# Side chains at a minibinder's interface with phosphoheptose isomerase

The starting design was a 65-residue minibinder of three helices, modeled against bacterial phosphoheptose isomerase. It sat with helix 2, helix 3 and the loop between them on the target. All structures here were computed, so every effect on binding should be read as a prediction.

Target sequence: MKDVVQGYLRAHLDLIEQLHRHPGPMLDLAARLTRTLSSGGRVFAFGNGGSAADAQHFCAELVGGFRLKNAHRAAVSLVADAAVLTALGNDYGYDEIFAVQLRALAAPGDLALGLTTSGRSPNVLRGLETARELGAQTVCLCGNHTELVGPLADLVLSIPADETSLIQEAHGIVLHLCALLVERAEQERCR

Starting binder sequence: MSFMELAYELFKKALKEGDYELARRIKSAMLNYYFYYAGGDDYDDPRYKLVAKAFKEYSEALRKR

This is the structural model for those sequences.
Amino acid sequence: MKDVVQGYLRAHLDLIEQLHRHPGPMLDLAARLTRTLSSGGRVFAFGNGGSAADAQHFCAELVGGFRLKNAHRAAVSLVADAAVLTALGNDYGYDEIFAVQLRALAAPGDLALGLTTSGRSPNVLRGLETARELGAQTVCLCGNHTELVGPLADLVLSIPADETSLIQEAHGIVLHLCALLVERAEQERCR
Amino acid sequence: MSFMELAYELFKKALKEGDYELARRIKSAMLNYYFYYAGGDDYDDPRYKLVAKAFKEYSEALRKR
């Protein structure tokens, strides 16, 4: 029991150390988010399971504010409307549930943020592919495997781990840091 | 020639003929077959390499359209 707890937590210490040593991708993502939002663009976030929860959580941080309350941020999670998800899954197939929403909503100047710990979630890949065809920026947060997402994303933020839970928890850290950095960049611009 | 290799050849033919909808559907079927039907999780498997190659080539072809 104790060894399981300590081993899991040590894996996170190692991941946090790696994020600390290599902040570039997080800074790049924050800059893209800031430019998109300040230019009137929208951020669309999507994923499955725990990554769907992360997408919703991140959009709440952008819309409602993280540490500072601000009403300027247009963020939409594509996992929030059960009627939309079931209708699209039923009518187009589950692989298309994000792509169909993006085709209806996304445009040049927008940013699509796909979260897939495996790097192979078919509906996330289809969403990124569709957003790219529409001229939106594409960003993917994933785990250790980037080969399928690489051609589809302007930025791939890869977590060097194989276990889904560790990857998702690291994604949570990254997304909160991005919310903080976006707030900081907005404050600097308003001074 | 394996089924995945045949699917990849059909994908290339569809792409070369400009049938991007068909190419996309074949590519999607390759992805779904390997990961969902066959239960694949080996990123060194030749079948996965064909999936990755198709995804790259499709993206490149759309940029030139």

On binder helix 2, Leu31, Phe35 and Tyr36 covered the target's Arg120, Pro122 and Leu125. Asn32 hydrogen-bonded to target Asp95, while Arg24 and Lys27 formed salt bridges with target Glu96 and Glu129. In the binder's loop, Tyr43 rested against target His145. Helix 3 laid Tyr48 on target Glu147 and Leu148, and Phe55 on target Leu125, Leu148 and Leu152, then continued past the target's Pro151 and Glu133.

Each step made one substitution in the incumbent, the best design up to that point, and was judged against it.

## Helices 2 and 3 along the target surface

The first step put isoleucine in place of the binder's Val51 and was expected to enhance affinity. Both side chains only grazed target Leu148 from helix 3, and binder Leu31 lost its packing against target Leu125. Isoleucine adds a carbon and suits a helix somewhat better than valine, which may have helped, but the contacts showed no clear cause. Ile51 was carried forward.

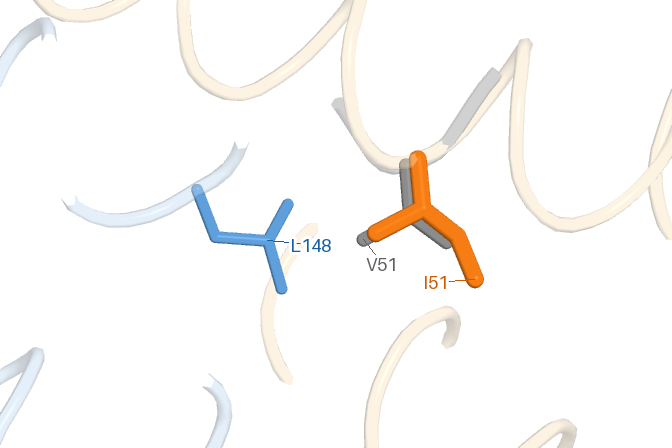
Isoleucine in place of binder Val51 near target Leu148, with the old side chain gray, the new one orange and target residues blue. The close-ups each come from a single predicted structure, whose polar contacts are dashed; only those that persist from model to model count as bonds in the text.

Phenylalanine in place of Tyr36, on binder helix 2, was expected to leave affinity about the same. Removing the hydroxyl eliminated a hydrogen bond to the backbone of target Arg120, while the ring stayed against target Pro122. That bond apparently contributed little, and the incumbent kept tyrosine.

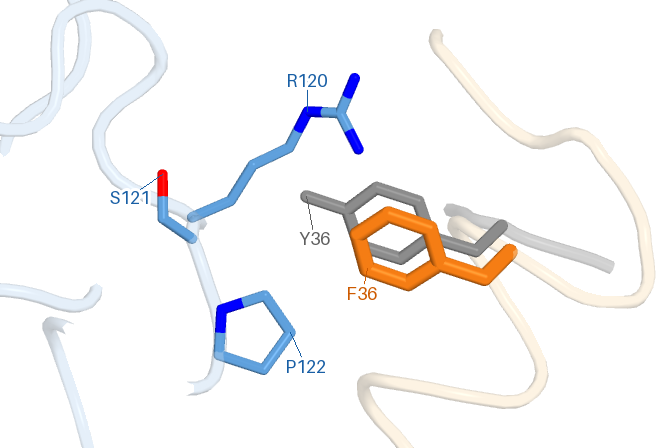
Phenylalanine in place of binder Tyr36, with target Arg120, Ser121 and Pro122.

With arginine in place of Tyr58 on binder helix 3, affinity was expected to rise greatly. The tyrosine had by then only brushed target Glu129 and Glu133, and the arginine made no persistent contact in this model. Elsewhere, binder Tyr36 gained a hydrogen bond to target Arg120 and Ile51 settled against target Leu148, while Leu62 came away from target Glu133. A positive charge near the glutamates plausibly suited this acidic patch even without a fixed pairing. This design became the incumbent.

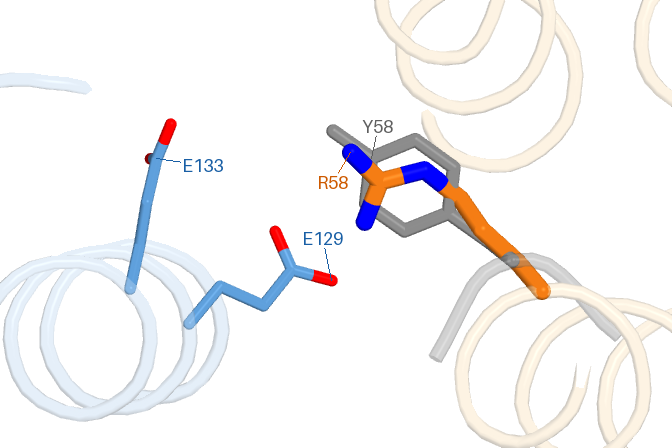
Arginine in place of binder Tyr58, with target Glu129 and Glu133.

Tyrosine in place of the binder's Phe55 brought no appreciable change in expected affinity. Either ring reached from helix 3 onto target Leu125, Leu148 and Leu152. The added hydroxyl found no hydrogen-bond partner on the target, suggesting that the ring did the work on this nonpolar patch. Phe55 stayed.

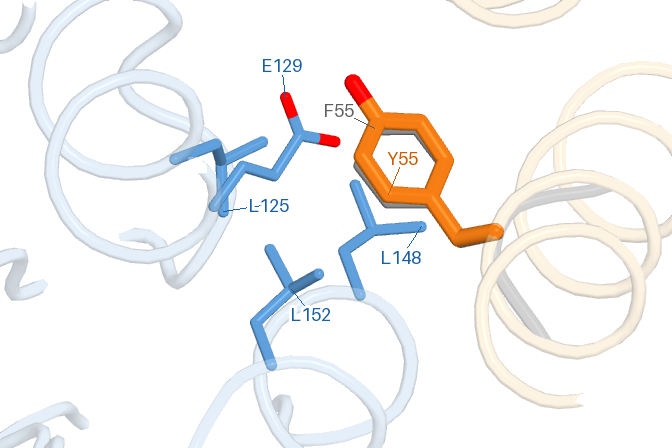
Tyrosine in place of binder Phe55, with target Leu125, Glu129, Leu148 and Leu152.

Earlier on the same helix, phenylalanine in place of Tyr48 was expected to bind about as well as the incumbent. The ring still lay against target Glu147 and Leu148, but the hydrogen bond to Glu147 disappeared, as did binder Ile51's packing on Leu148. Exposed hydrogen bonds compete with water, which may explain why this one was dispensable. The substitution was not kept.

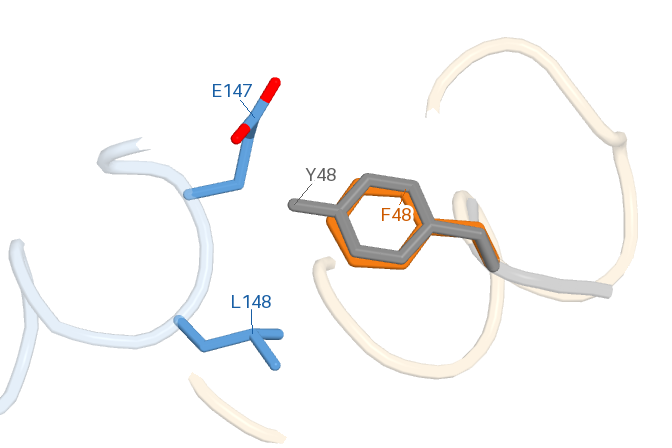
Phenylalanine in place of binder Tyr48, with target Glu147 and Leu148.

## Helices 1 and 2

Methionine in place of Leu31, on binder helix 2, was expected to reduce affinity. Leucine had rested on target Pro122, and the longer methionine reached Leu125 as well. However, binder Asn32 lost its hydrogen bond to target Asp95, and binder Tyr43 lost both a hydrogen bond to the backbone of target Ser118 and its packing against target Arg120. The extra reach seems to have come at the expense of the surrounding fit, and Leu31 was retained.

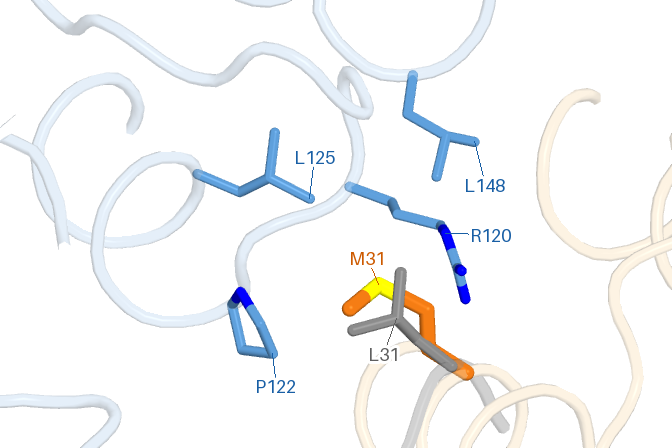
Methionine in place of binder Leu31, with target Arg120, Pro122, Leu125 and Leu148.

The next step, lysine in place of the binder's Leu6, had essentially no effect on expected affinity. Neither residue made lasting contact with the target from helix 1, so the new charge probably had little there to influence. The incumbent stood.

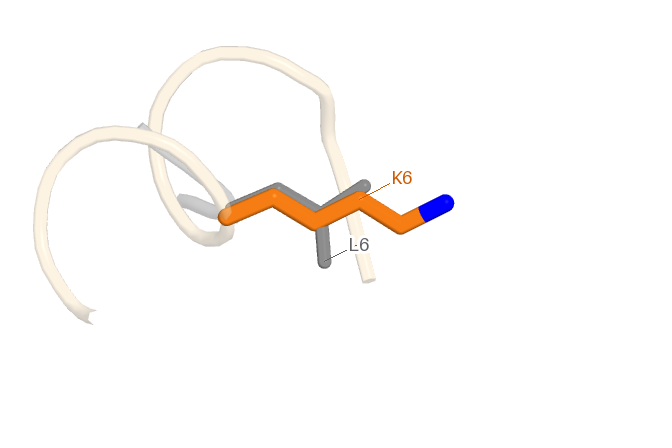
Lysine in place of binder Leu6, with no target residue close enough to be drawn.

Asparagine in place of Phe35, on binder helix 2, was expected to leave affinity roughly level. The ring had lain against target Arg120, whereas the amide hydrogen-bonded to that residue's side chain and backbone. Binder Gly40 gained a backbone hydrogen bond to Arg120, Asp41 formed a salt bridge with it, and Leu31 reached target Leu148. Meanwhile, binder Tyr36 lost its hold on target Arg120 and Pro122. One way of engaging the arginine had apparently been traded for a comparable one, and Phe35 remained.

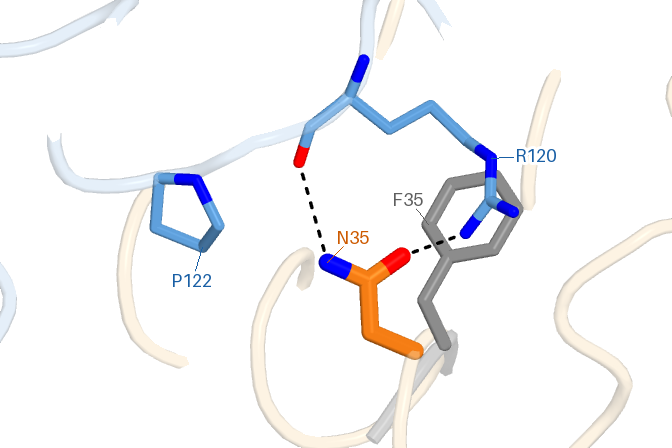
Asparagine in place of binder Phe35, with target Arg120 and Pro122.

Phenylalanine in place of the binder's Tyr36 came up again, now alongside Arg58, and was expected to make little difference to affinity. This time it gave up hydrogen bonds to both the backbone and the side chain of target Arg120, while preserving the packing on Pro122. The hydroxyl again looked optional, and the incumbent was unchanged.

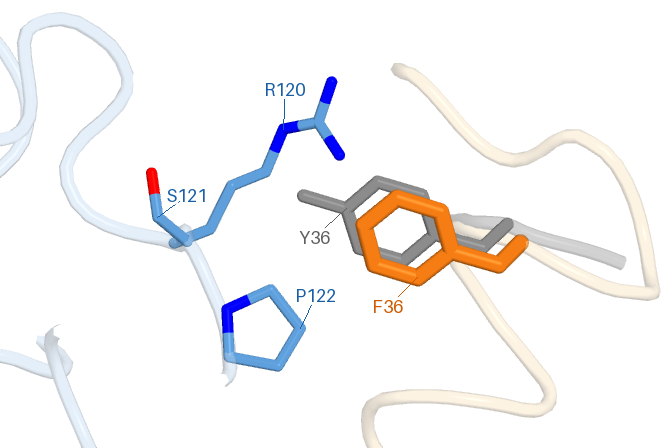
Phenylalanine in place of binder Tyr36 in the Arg58 design, with target Arg120, Ser121 and Pro122.

## Around target Pro151 and Arg120

Alanine in place of Ser59, on binder helix 3, was expected to enhance affinity. Serine had touched target Pro151 and hydrogen-bonded to its backbone, whereas alanine kept only the packing. Binder Tyr36 also lost its bond to the backbone of target Arg120. Alanine favors a helix and presents a nonpolar methyl group to the proline, advantages that may have outweighed the lost bonds. Ala59 joined Ile51 and Arg58 in the incumbent.

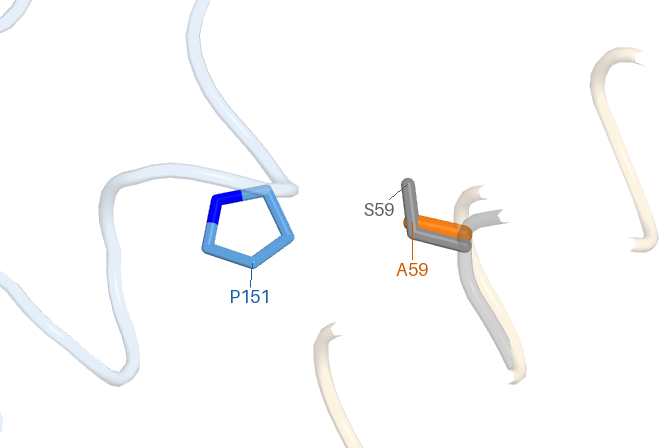
Alanine in place of binder Ser59, with target Pro151.

A reduction in affinity was expected from tryptophan in place of the binder's Tyr36. Tyrosine had hydrogen-bonded to target Arg120 and lain against Pro122, but tryptophan lost the bond and scarcely reached the proline. Since phenylalanine had shed that bond without penalty, the bulkier ring's awkward fit was the likelier cause. The substitution was dropped.

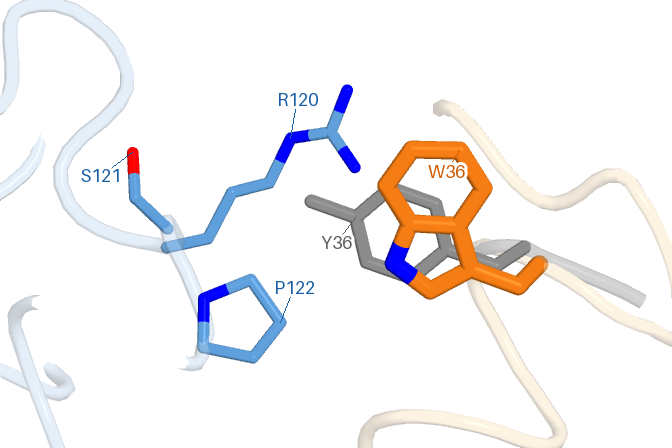
Tryptophan in place of binder Tyr36, with target Arg120, Ser121 and Pro122.

Lysine in place of the binder's Phe35 was expected to reduce affinity sharply. The packing against target Arg120 vanished, lysine found no stable partner, and the binder shifted on the target. Binder Tyr36 lost its hydrogen bond to Arg120, and Arg58 lost a salt bridge with target Glu133 that had appeared in the incumbent. Phenylalanine and asparagine had each engaged Arg120, whereas a positive charge at this position may have been repelled by it. The incumbent kept Phe35.

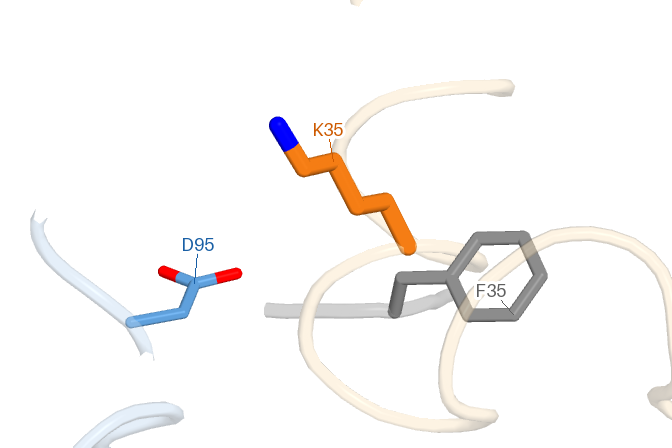
Lysine in place of binder Phe35, with target Asp95 drawn and the old binder laid onto the new pose.

In the binder's loop, asparagine in place of Tyr43 was expected to cause a large drop in affinity. Tyrosine had packed against target Arg120 and His145 while hydrogen-bonding to Arg120 and the backbone of Ser118. Asparagine bonded to Arg120 and His145 and still touched the histidine, but it neither reached Ser118 nor packed against Arg120. Binder Tyr36 lost its bond to Arg120 too. A small amide apparently could not replace the ring's breadth and reach, so Tyr43 stayed.

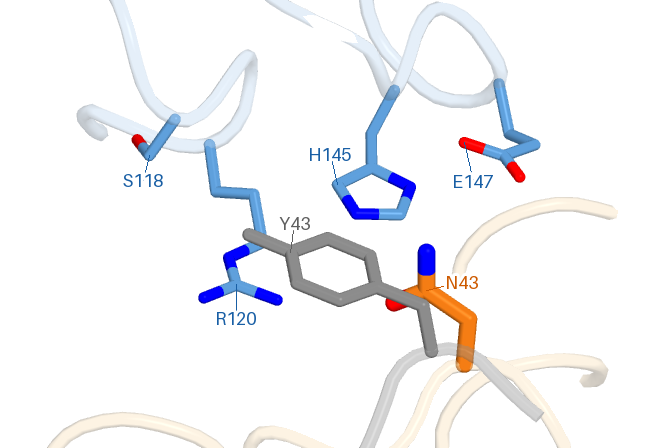
Asparagine in place of binder Tyr43, with target Ser118, Arg120, His145 and Glu147.

Expected affinity held steady with arginine in place of Lys56 on binder helix 3. Lysine had only skimmed target Pro151, and arginine lay more fully against it. The charge was the same, and the added contact seemingly counted for little. It was not carried forward.

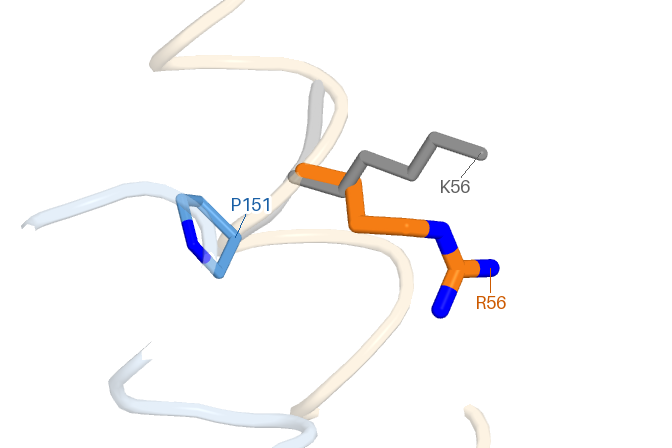
Arginine in place of binder Lys56, with target Pro151.

## Helix 2 facing target Asp95 and Pro122

Lysine in place of the binder's Tyr36 was expected neither to enhance nor to reduce affinity appreciably. It exchanged the contacts with target Arg120 and Pro122 for a salt bridge with target Asp95. Unlike lysine at position 35, it found an acidic partner, which may have offset any loss. The incumbent was retained.

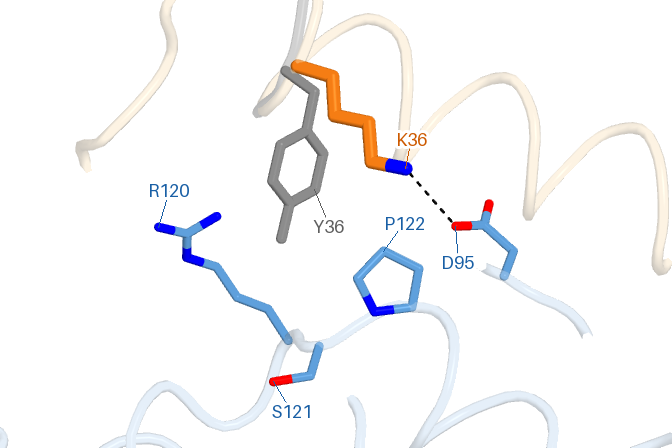
Lysine in place of binder Tyr36, with target Asp95, Arg120, Ser121 and Pro122.

With histidine in place of the binder's Asn32, affinity was expected to stay much as it was. Histidine preserved the hydrogen bond to target Asp95 and added packing against Asp95 and Pro122. Either polar side chain seemed able to serve the aspartate, with no evident benefit from the ring. Asn32 was kept.

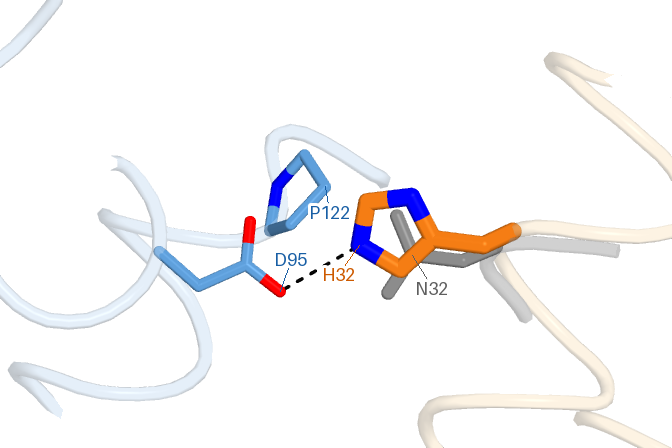
Histidine in place of binder Asn32, with target Asp95 and Pro122.

Glutamate in place of the binder's Tyr36 left expected affinity essentially unchanged. The contacts with target Arg120 and Pro122 were lost, glutamate formed no lasting replacement, and binder Leu31 also came off Pro122. The contacts did not explain this tolerance, though it suggested that position 36 contributed little and that tryptophan's penalty came from its bulk. The incumbent stood.

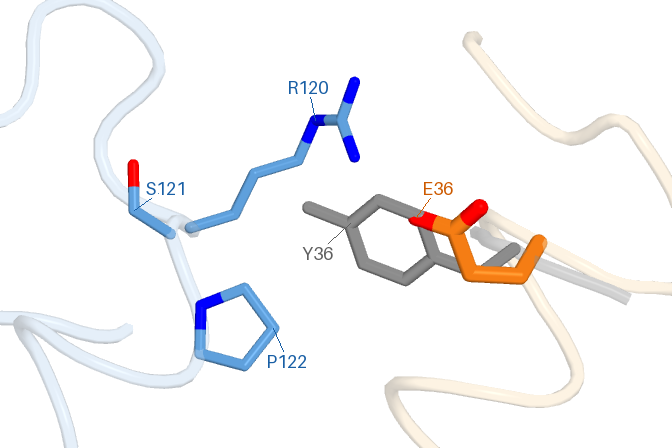
Glutamate in place of binder Tyr36, with target Arg120, Ser121 and Pro122.

## The whole interface

The best design carried Ile51, Arg58 and Ala59, all on helix 3. It was expected to bind far more tightly than the starting design, and its interface was modeled with confidence.

Final binder sequence: MSFMELAYELFKKALKEGDYELARRIKSAMLNYYFYYAGGDDYDDPRYKLIAKAFKERAEALRKR

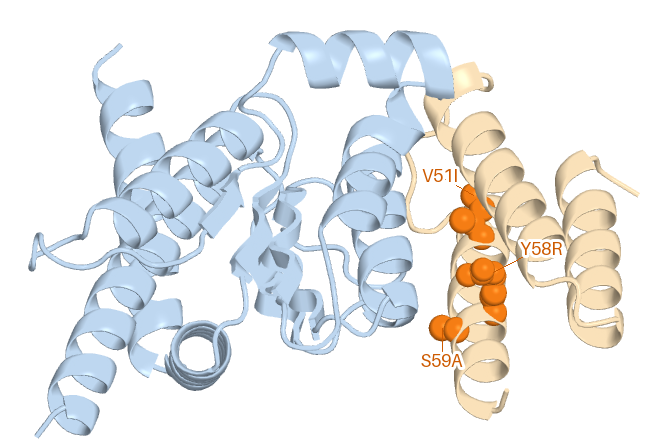
The final complex, with the target pale blue, the binder pale orange and the side chains that differ from the start as orange spheres.

Around target Arg120, the predictions favored a large aromatic residue at binder position 43, where tyrosine also spanned Ser118 and His145. They favored a side chain at 35 that could engage the arginine, either by packing, like phenylalanine, or by hydrogen bonding, like asparagine. Nearby, leucine at 31 covered target Pro122, and asparagine or histidine at 32 served target Asp95.

Along helix 3, the predictions favored arginine at 58 beside target Glu129 and Glu133, alanine at 59 against Pro151, and isoleucine at 51 near Leu148. Aromatic rings at 48 and 55 covered the target's leucine patch about equally well with or without a hydroxyl.

Position 36 accepted phenylalanine or either charge, but not tryptophan. The other substitutions to avoid were methionine at 31 and, above all, lysine at 35 and asparagine at 43, which were predicted to weaken binding most and both disturbed the hold on target Arg120.